Interviewer: What is the target, and where does the binder sit on it?

Designer: It is a YfbU family protein from Lactobacillales. The site is a largely hydrophobic helix face near its N-terminus, plus neighboring loops, and a 67-residue minibinder lays two helices against it. Every structure and binding effect we discuss is computed, not measured in a laboratory.

Interviewer: The target sequence is MQLTRIERQILFNQHKLLGILSKDKEDIKYHEMMQEVYYHGFESEYFEFGVYDNDGALLEEDGKLVYKIINMYDDLYYFWKTTEELKSNIDEHEVMFPGFDLNDSFEHKLYSFAKFLIDDLDRFHDTNDLYKSNKIRELNSHGAGPGVSGYKLMLEKYEEHNKNRIKRGIETSFTLDEMEDIIKYYE

The starting binder is SPKNRTPAQRARRAFAMRMLPEFTPLFQVLAELSEYLEDPEKRREALETVADNFEALEELQRQIDAS

Folding the sequences together gives this model.
């Protein structure tokens, strides 16, 4: 669902007013979150209106990509920290979400949404803990890590190996070979 | 002018035309409630947002009229 800039401004203004007029702390938080959604044009978070894409909005497919990347890293970190063979053979930084490069205009949009999901929506258990503990300092990769093309290749391998992992048991870890195949695009 | 619209322009216009009648009355209620806010800083911020939103609604109407 896509909104024009003026339509986003109207929805943003309405949530701002509802927040100012609200007495309930949870409603205020909700309206503040929806202000971020319409300010940045996070299409994957629109619930009620069909609209056209405009310049500057984050496309629904790009928002889904950010979800998939961070969810993958959240899974990789969880299994790494709970599996002795993985911890012994893989460096922690290789399974930590490295963020997006703020010097790239497209990646800057992905960064803004990643920050919203982690910081404002408090999502992704392990990645959020790493962010709040300052092990992931700023979600800015500074050009380090796989990049968007690398993340897409990682996702292909992750989805394949995760399907095979789950066949062995929903709580079964990745093997070392599987994990290495996923993370080999880091550099 | 209605005779040169693409399918995309027609769909955008149709959405905008639905948005105005649904949001204008609700917004007018919120604008009235904002005037009764006792906190002067909240009241100022709300009334500034009200003014901004009236301008946005006028711009949306102009876009519909021009489409």
């Amino acid at each position: 669902m896509q909104l024009t800039r003026i339509e986003r401004q109207i929805l943003f203004n309405q949530h701002k007013l509802l927040g100012i007029l609200s007495k309930d702390k949870e409603d205020i938080k909700y309206h503040e979150m929806m202000q971020e959604v319409y300010y940045h044009g996070f299409e994957s978070e629109y619930f009620e209106f069909g609209v056209y894409d405009n310049d500057g909005a984050l496309l629904e497919e790009d928002g889904k990509l950010v979800y998939k990347i961070i969810n993958m890293y959240d899974d990789l970190y969880y299994f790494w920290k709970t599996t002795e063979e993985l911890k012994s053979n893989i460096d922690e930084h290789e399974v930590m979400f490295p963020g997006f490069d703020l010097n790239d205009s497209f990646e800057h949009k992905l960064y803004s949404f990643a920050k919203f999901l982690i910081d404002d929506l408090d999502r992704f258990h392990d990645t959020n803990d790493l962010y709040k503990s300052n092990k992931i300092r700023e979600l800015n990769s500074h050009g380090a890590g796989p990049g968007v093309s690398g993340y897409k290749l990682m996702l292909e391998k992750y989805e394949e190996h995760n399907k095979n992992r789950i066949k062995r048991g929903i709580e079964t870890s990745f093997t070392l070979d599987e994990m290495e195949d996923i993370i080999k695009y880091y550099e | 002018s209605p005779k040169n619209r693409t399918p995309a322009q027609r769909a955008r216009r149709a959405f905008a035309m639905r948005m105005l009648p649904e949001f204008t009355p609700l917004f007018q209620v919120l604008a009235e409630l904002s005037e009764y806010l006792e906190d002067p800083e909240k009241r100022r911020e709300a009334l500034e947002t009200v003014a901004d939103n009236f301008e946005a609604l006028e711009e949306l109407q102009r876009q519909i009229d021009a489409s």

In the opening round, is F23P a tighter or a looser binder than the start?

Designer: Looser, by prediction. The binder's Phe23, in its first helix, rests against the target's Leu11, Gln14 and Phe49. With proline, no reliable bound arrangement emerges, probably because it removes the aromatic ring and disturbs the helix backbone.

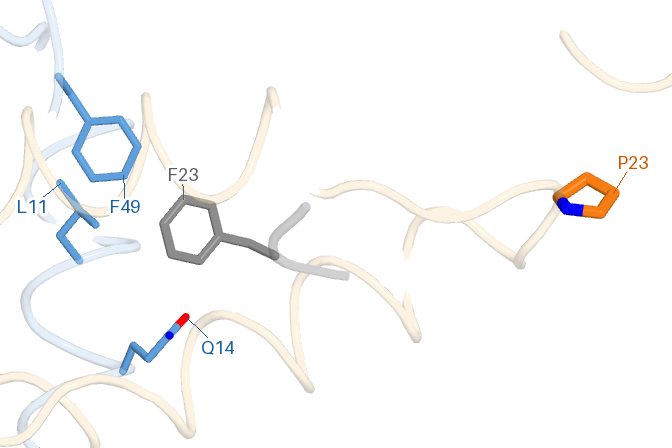
F23P overlaid on the earlier pose near Leu11, Gln14 and Phe49, with the old side chain gray, the new one orange and target residues blue. In every panel, a dashed line is a polar contact in that particular model; only those that persist from model to model count as bonds in the text.

Interviewer: How does binding shift, if at all, with F23W/L33Q/P40E?

Designer: Predicted binding shifts upward, making this the best design so far. Trp23 keeps the target's Leu11, trades Phe49 for Ile10, and hydrogen-bonds to Gln14, which phenylalanine's ring cannot do. The binder's Gln33 touches the target's Leu21 as leucine did, and position 40 makes no lasting contact either way. Tryptophan is a plausible contributor, but the three changes arrive together, so none can take the credit.

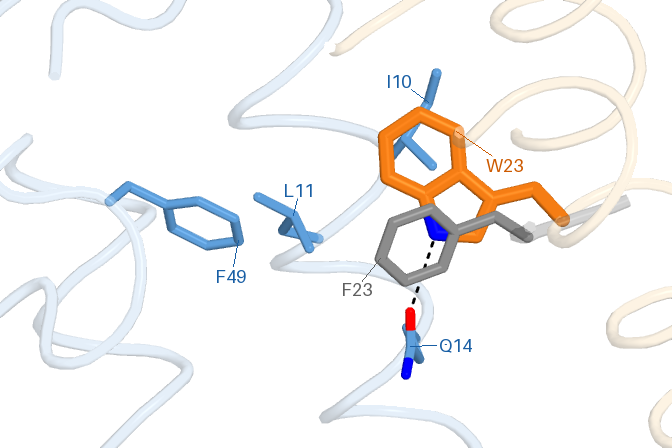
F23W beside the target's Ile10, Leu11, Gln14 and Phe49.

Interviewer: Following L60S, how does the binder compare with that design?

Designer: It is predicted to bind far worse. Leu60, on the binder's second helix, covers the target's Ile6, Glu7 and Ile10. Serine leaves the placement uncertain, and is presumably too small and polar to cover two isoleucines.

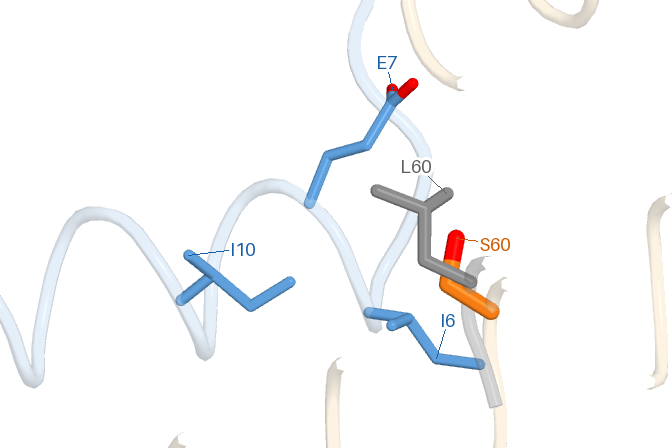
L60S beside the target's Ile6, Glu7 and Ile10.

Interviewer: Is N53R a stronger binder?

Designer: No, far weaker in the prediction. The binder's Asn53, midway along the second helix, lies against the target's Ile10 and hydrogen-bonds to Asn13. Arginine yields no trustworthy pose; a long, charged side chain may not fit this close-packed spot.

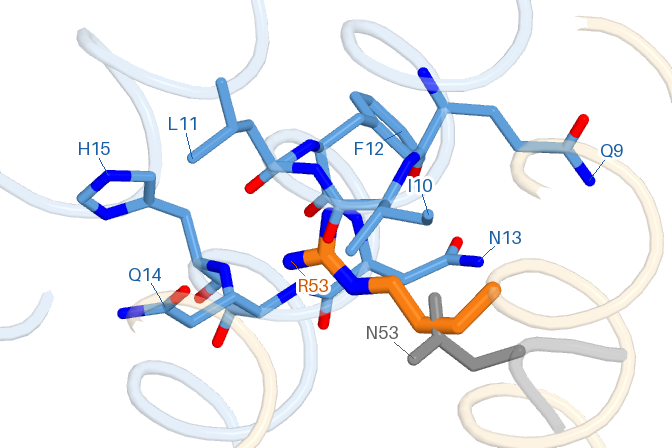
N53R overlaid on the earlier pose, with the target's Gln9 through His15.

Interviewer: Does V50F bind more tightly or more loosely?

Designer: More loosely, as modelled. Val50, in the binder's second helix, meets the target's Leu17. Phenylalanine is also hydrophobic, yet the complex becomes uncertain, which suggests too little room for a ring.

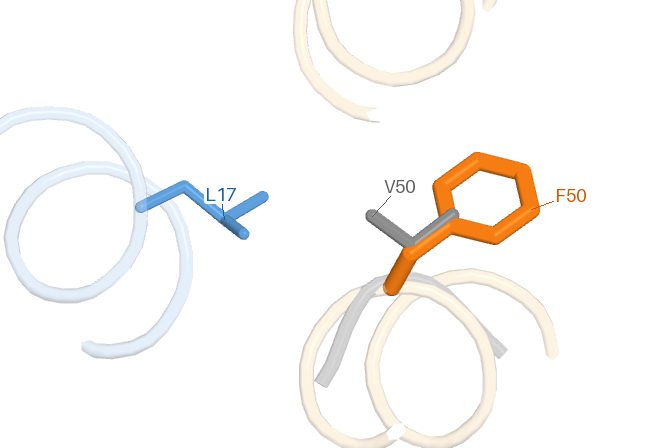
V50F beside the target's Leu17.

Interviewer: Which way, if any, does A8Q/W23L/L60W move binding?

Designer: Downward, computationally, with no dependable pose. The binder's Ala8 has no steady contact to lose, but Trp23 and Leu60 both touch the target's Ile10. Leucine at 23 gives up ring surface and the hydrogen bond to Gln14, while tryptophan at 60 may crowd the site. Their effects cannot be separated.

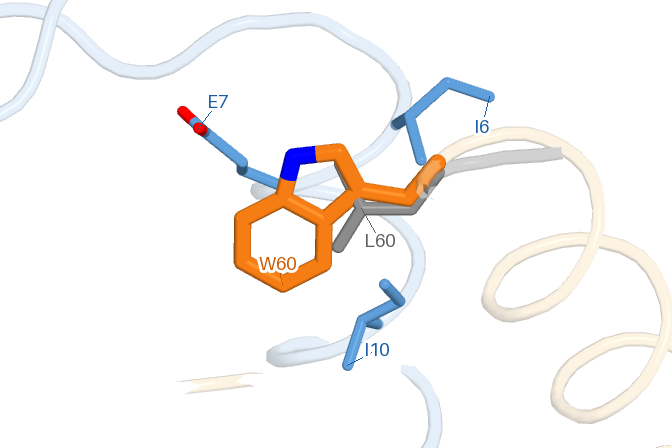
L60W beside the target's Ile6, Glu7 and Ile10.

Interviewer: How does R12L/L57A/E59D compare with the best design so far?

Designer: Its predicted binding is much worse. The binder's Arg12, Leu57 and Glu59 contact the target's Thr4, Ile10 and Ile6, respectively. Every replacement is shorter, so lost reach could matter, but the variant has no clear pose, and this round singles out no one change.

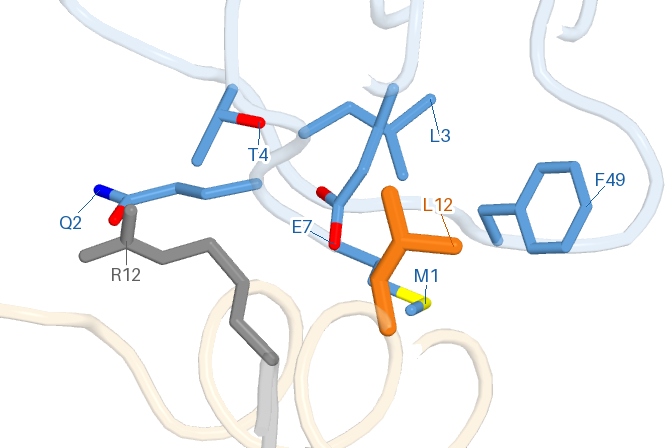
R12L overlaid on the earlier pose, with the target's Met1 through Thr4, Glu7 and Phe49.

Interviewer: Is R12E stronger?

Designer: No, it is predicted to be about equivalent, so Arg12 stays. Glutamate, early in the binder's first helix, still touches the target's Thr4 and also meets Glu7, bringing like charges close. Tolerating that reversal suggests the charge here matters little.

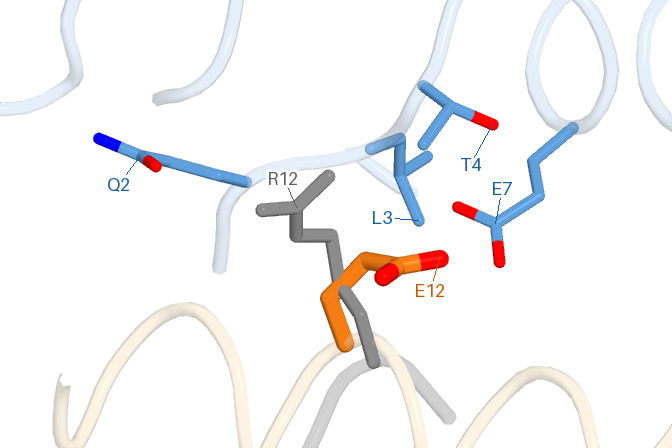
R12E beside the target's Gln2, Leu3, Thr4 and Glu7.

Interviewer: Is N53Q tighter or looser?

Designer: Much tighter by prediction, and it becomes the best design so far. Gln53 retains the packing on the target's Ile10 and Asn13 and the hydrogen bond to Asn13, then adds one to Ile10's backbone. An extra methylene apparently gives the neutral amide the reach it needs, without arginine's bulk or charge. Other contacts rearrange: the binder's Trp23 gains Glu7 but loses its Gln14 hydrogen bond, Leu30 gains Leu18, and Phe27 leaves Ile10 and Asn13.

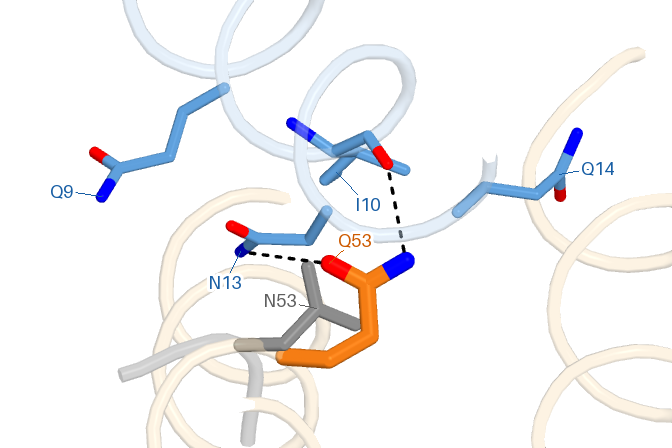
N53Q beside the target's Gln9, Ile10, Asn13 and Gln14.

Interviewer: How does binding respond to A16R?

Designer: Computed binding drops sharply. Ala16, in the binder's first helix, only grazes the target's Glu7. Arginine forms a salt bridge with it, but the binder's Trp23 loses that same residue, while Phe27 picks up the target's Leu17. The bulk may disturb the packing by more than the charge pair repays.

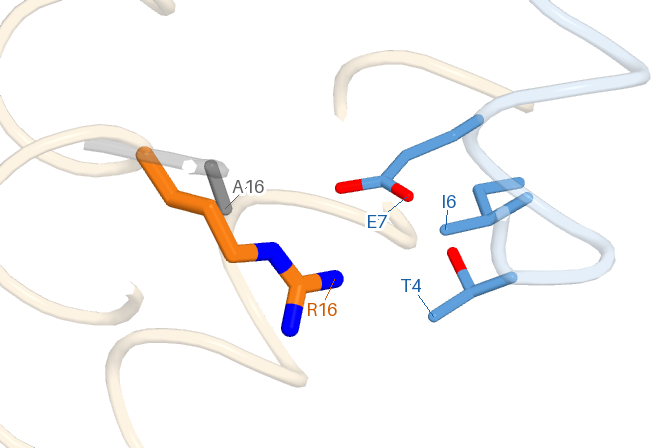
A16R beside the target's Thr4, Ile6 and Glu7.

Interviewer: Where does R18V/D52Y/E59D leave the binder?

Designer: Far worse off in predicted binding. Before and after, binder position 18 has no stable contact, 52 brushes the target's Asn13, and 59 touches Ile6. Elsewhere, the binder's Leu26 loses Gln14 and Arg12 gains a salt bridge to Glu7. These contacts don't explain so large a drop.

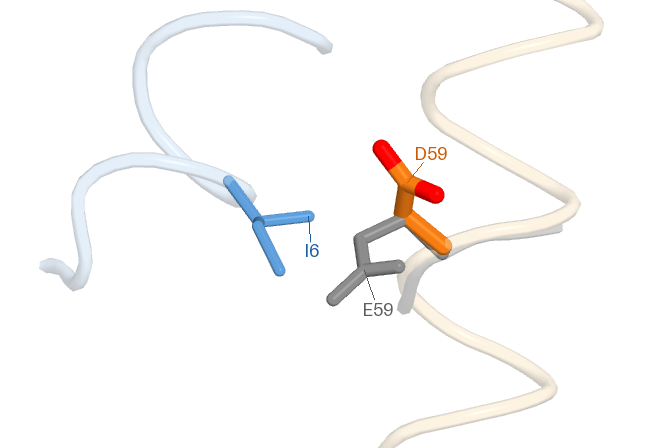
E59D beside the target's Ile6.

Interviewer: Does F15L strengthen binding?

Designer: No, it is predicted to weaken it. Phe15, in the binder's first helix, spans the target's Met1, Leu3 and Glu7, whereas leucine scarcely reaches Glu7. Trp23 loses Glu7 too. New contacts appear, including a salt bridge from the binder's Glu32 to Arg123 and a hydrogen bond from Gln33 to Leu121's backbone, but they seem not to make up for the broad ring.

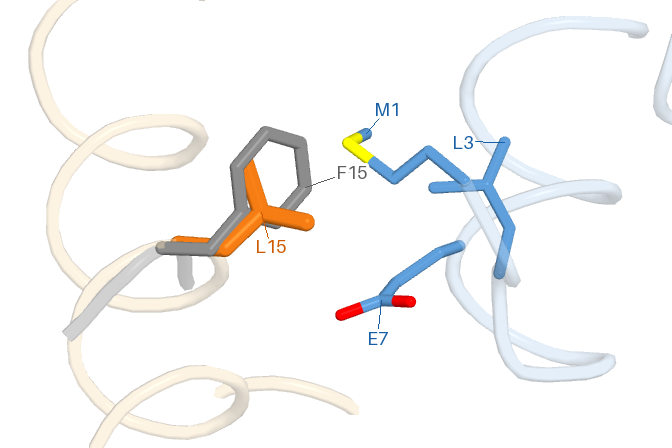
F15L with the old binder overlaid on the new pose, near the target's Met1, Leu3 and Glu7.

Interviewer: Does A46G tighten or loosen the hold?

Designer: It loosens the predicted hold greatly. Ala46, in the binder's second helix, sits against the target's Ile20; glycine only skims Ile20 and Leu17. Farther off, the binder's Phe15 loses Met1, Leu3 and Glu7, though Leu60 gains Ile6. Losing the methyl group and making the helix more flexible may alter how the whole binder sits.

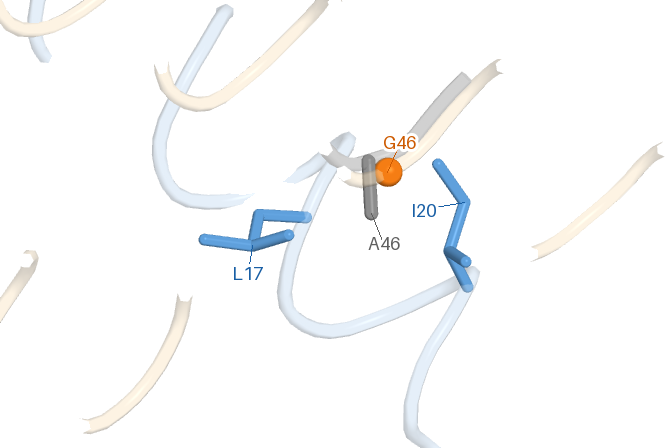
A46G beside the target's Leu17 and Ile20.

Interviewer: What shift, if any, comes with L57A alone?

Designer: A large downward one, in the prediction. Leu57, on the second helix, presses against the target's Ile10, which alanine hardly reaches. The binder's Trp23 also loses Glu7 and Leu11, while Leu60 gains Ile6. Leucine likely fills space that supports both helices, and its loss could account for the earlier R12L/L57A/E59D result.

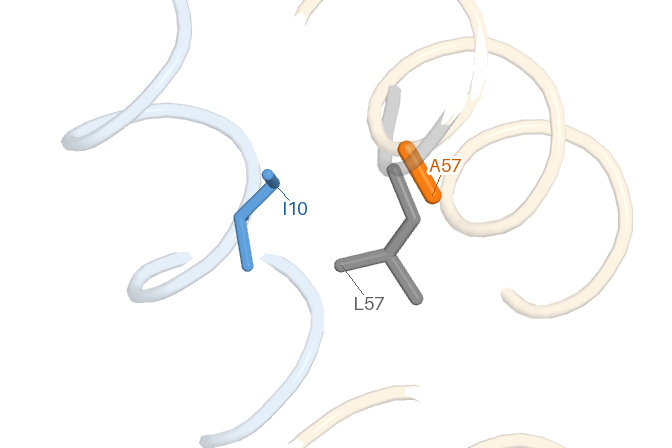
L57A beside the target's Ile10.

Interviewer: How does L26F compare with the best design so far?

Designer: It is expected to bind worse. Leucine and phenylalanine at this first-helix position both touch the target's Gln14, but the binder's Phe15 now loses Met1, and Trp23 loses Glu7. The rigid ring gains no new partner and may nudge the helix out of place.

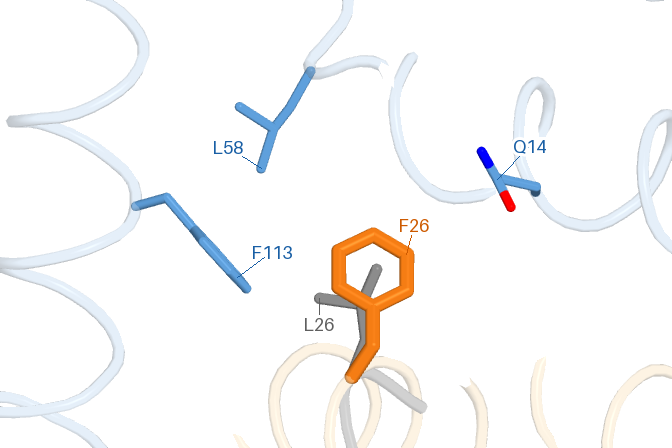
L26F with the old binder overlaid on the new pose, near the target's Gln14, Leu58 and Phe113.

Interviewer: Is L26K a stronger binder?

Designer: Yes, it is predicted to be stronger, and it is kept. Lys26 holds on to the target's Gln14 and also reaches Leu18. No salt bridge appears, so the benefit may come from a flexible carbon chain lying along the surface, with its charged tip free to face water.

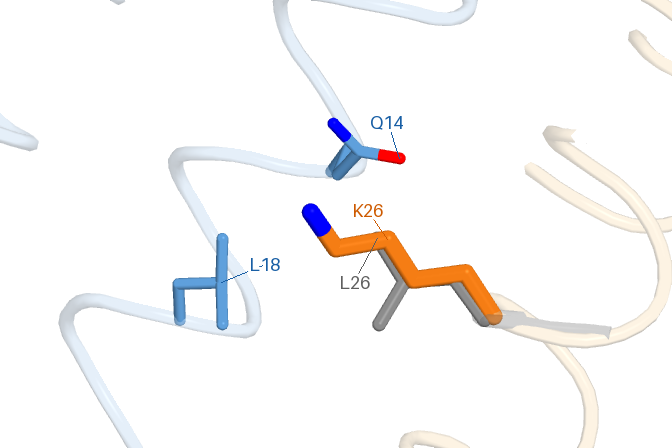
L26K beside the target's Gln14 and Leu18.

Interviewer: Which design is best overall?

Designer: The one carrying F23W/L26K/L33Q/P40E/N53Q. It has a confidently modelled interface and is predicted to bind far better than the start.

Its sequence is SPKNRTPAQRARRAFAMRMLPEWTPKFQVLAEQSEYLEDEEKRREALETVADQFEALEELQRQIDAS

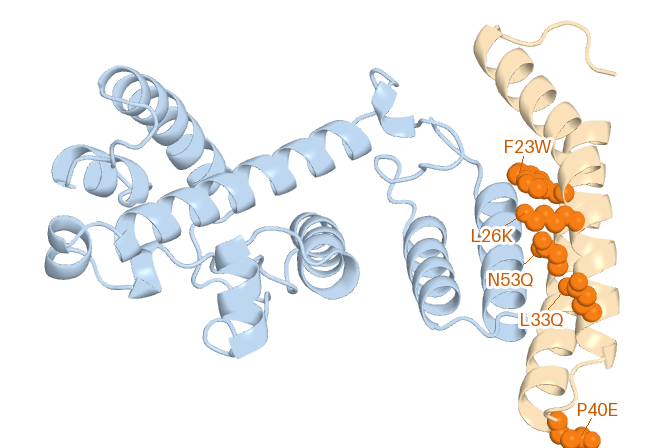
The whole final complex, with the target pale blue, the binder pale orange and side chains that differ from the start as orange spheres.

Interviewer: So what does this target want from a binder?

Designer: The predictions favor close hydrophobic coverage of its helix. Binder leucines at 57 and 60 and a large aromatic at 23 surround the target's Ile10, while Phe15 covers the N-terminal loop. Compact Ala46 and Val50 suit the target's Ile20 and Leu17. The binder's Leu30, Gln33, Leu37 and Thr49 extend the coverage, and Glu45 pairs with the target's Lys16, though none of these is tested alone.

Among polar residues, they favor glutamine at binder position 53, hydrogen-bonding to the target's Asn13 and Ile10's backbone, and flexible lysine at 26. Position 12 accepts either charge. They disfavor shrinking 15, 46, 57 or 60, proline at 23, phenylalanine at 26 or 50, and arginine at 16 or 53. A new salt bridge is no assurance of better predicted binding when packing is lost elsewhere.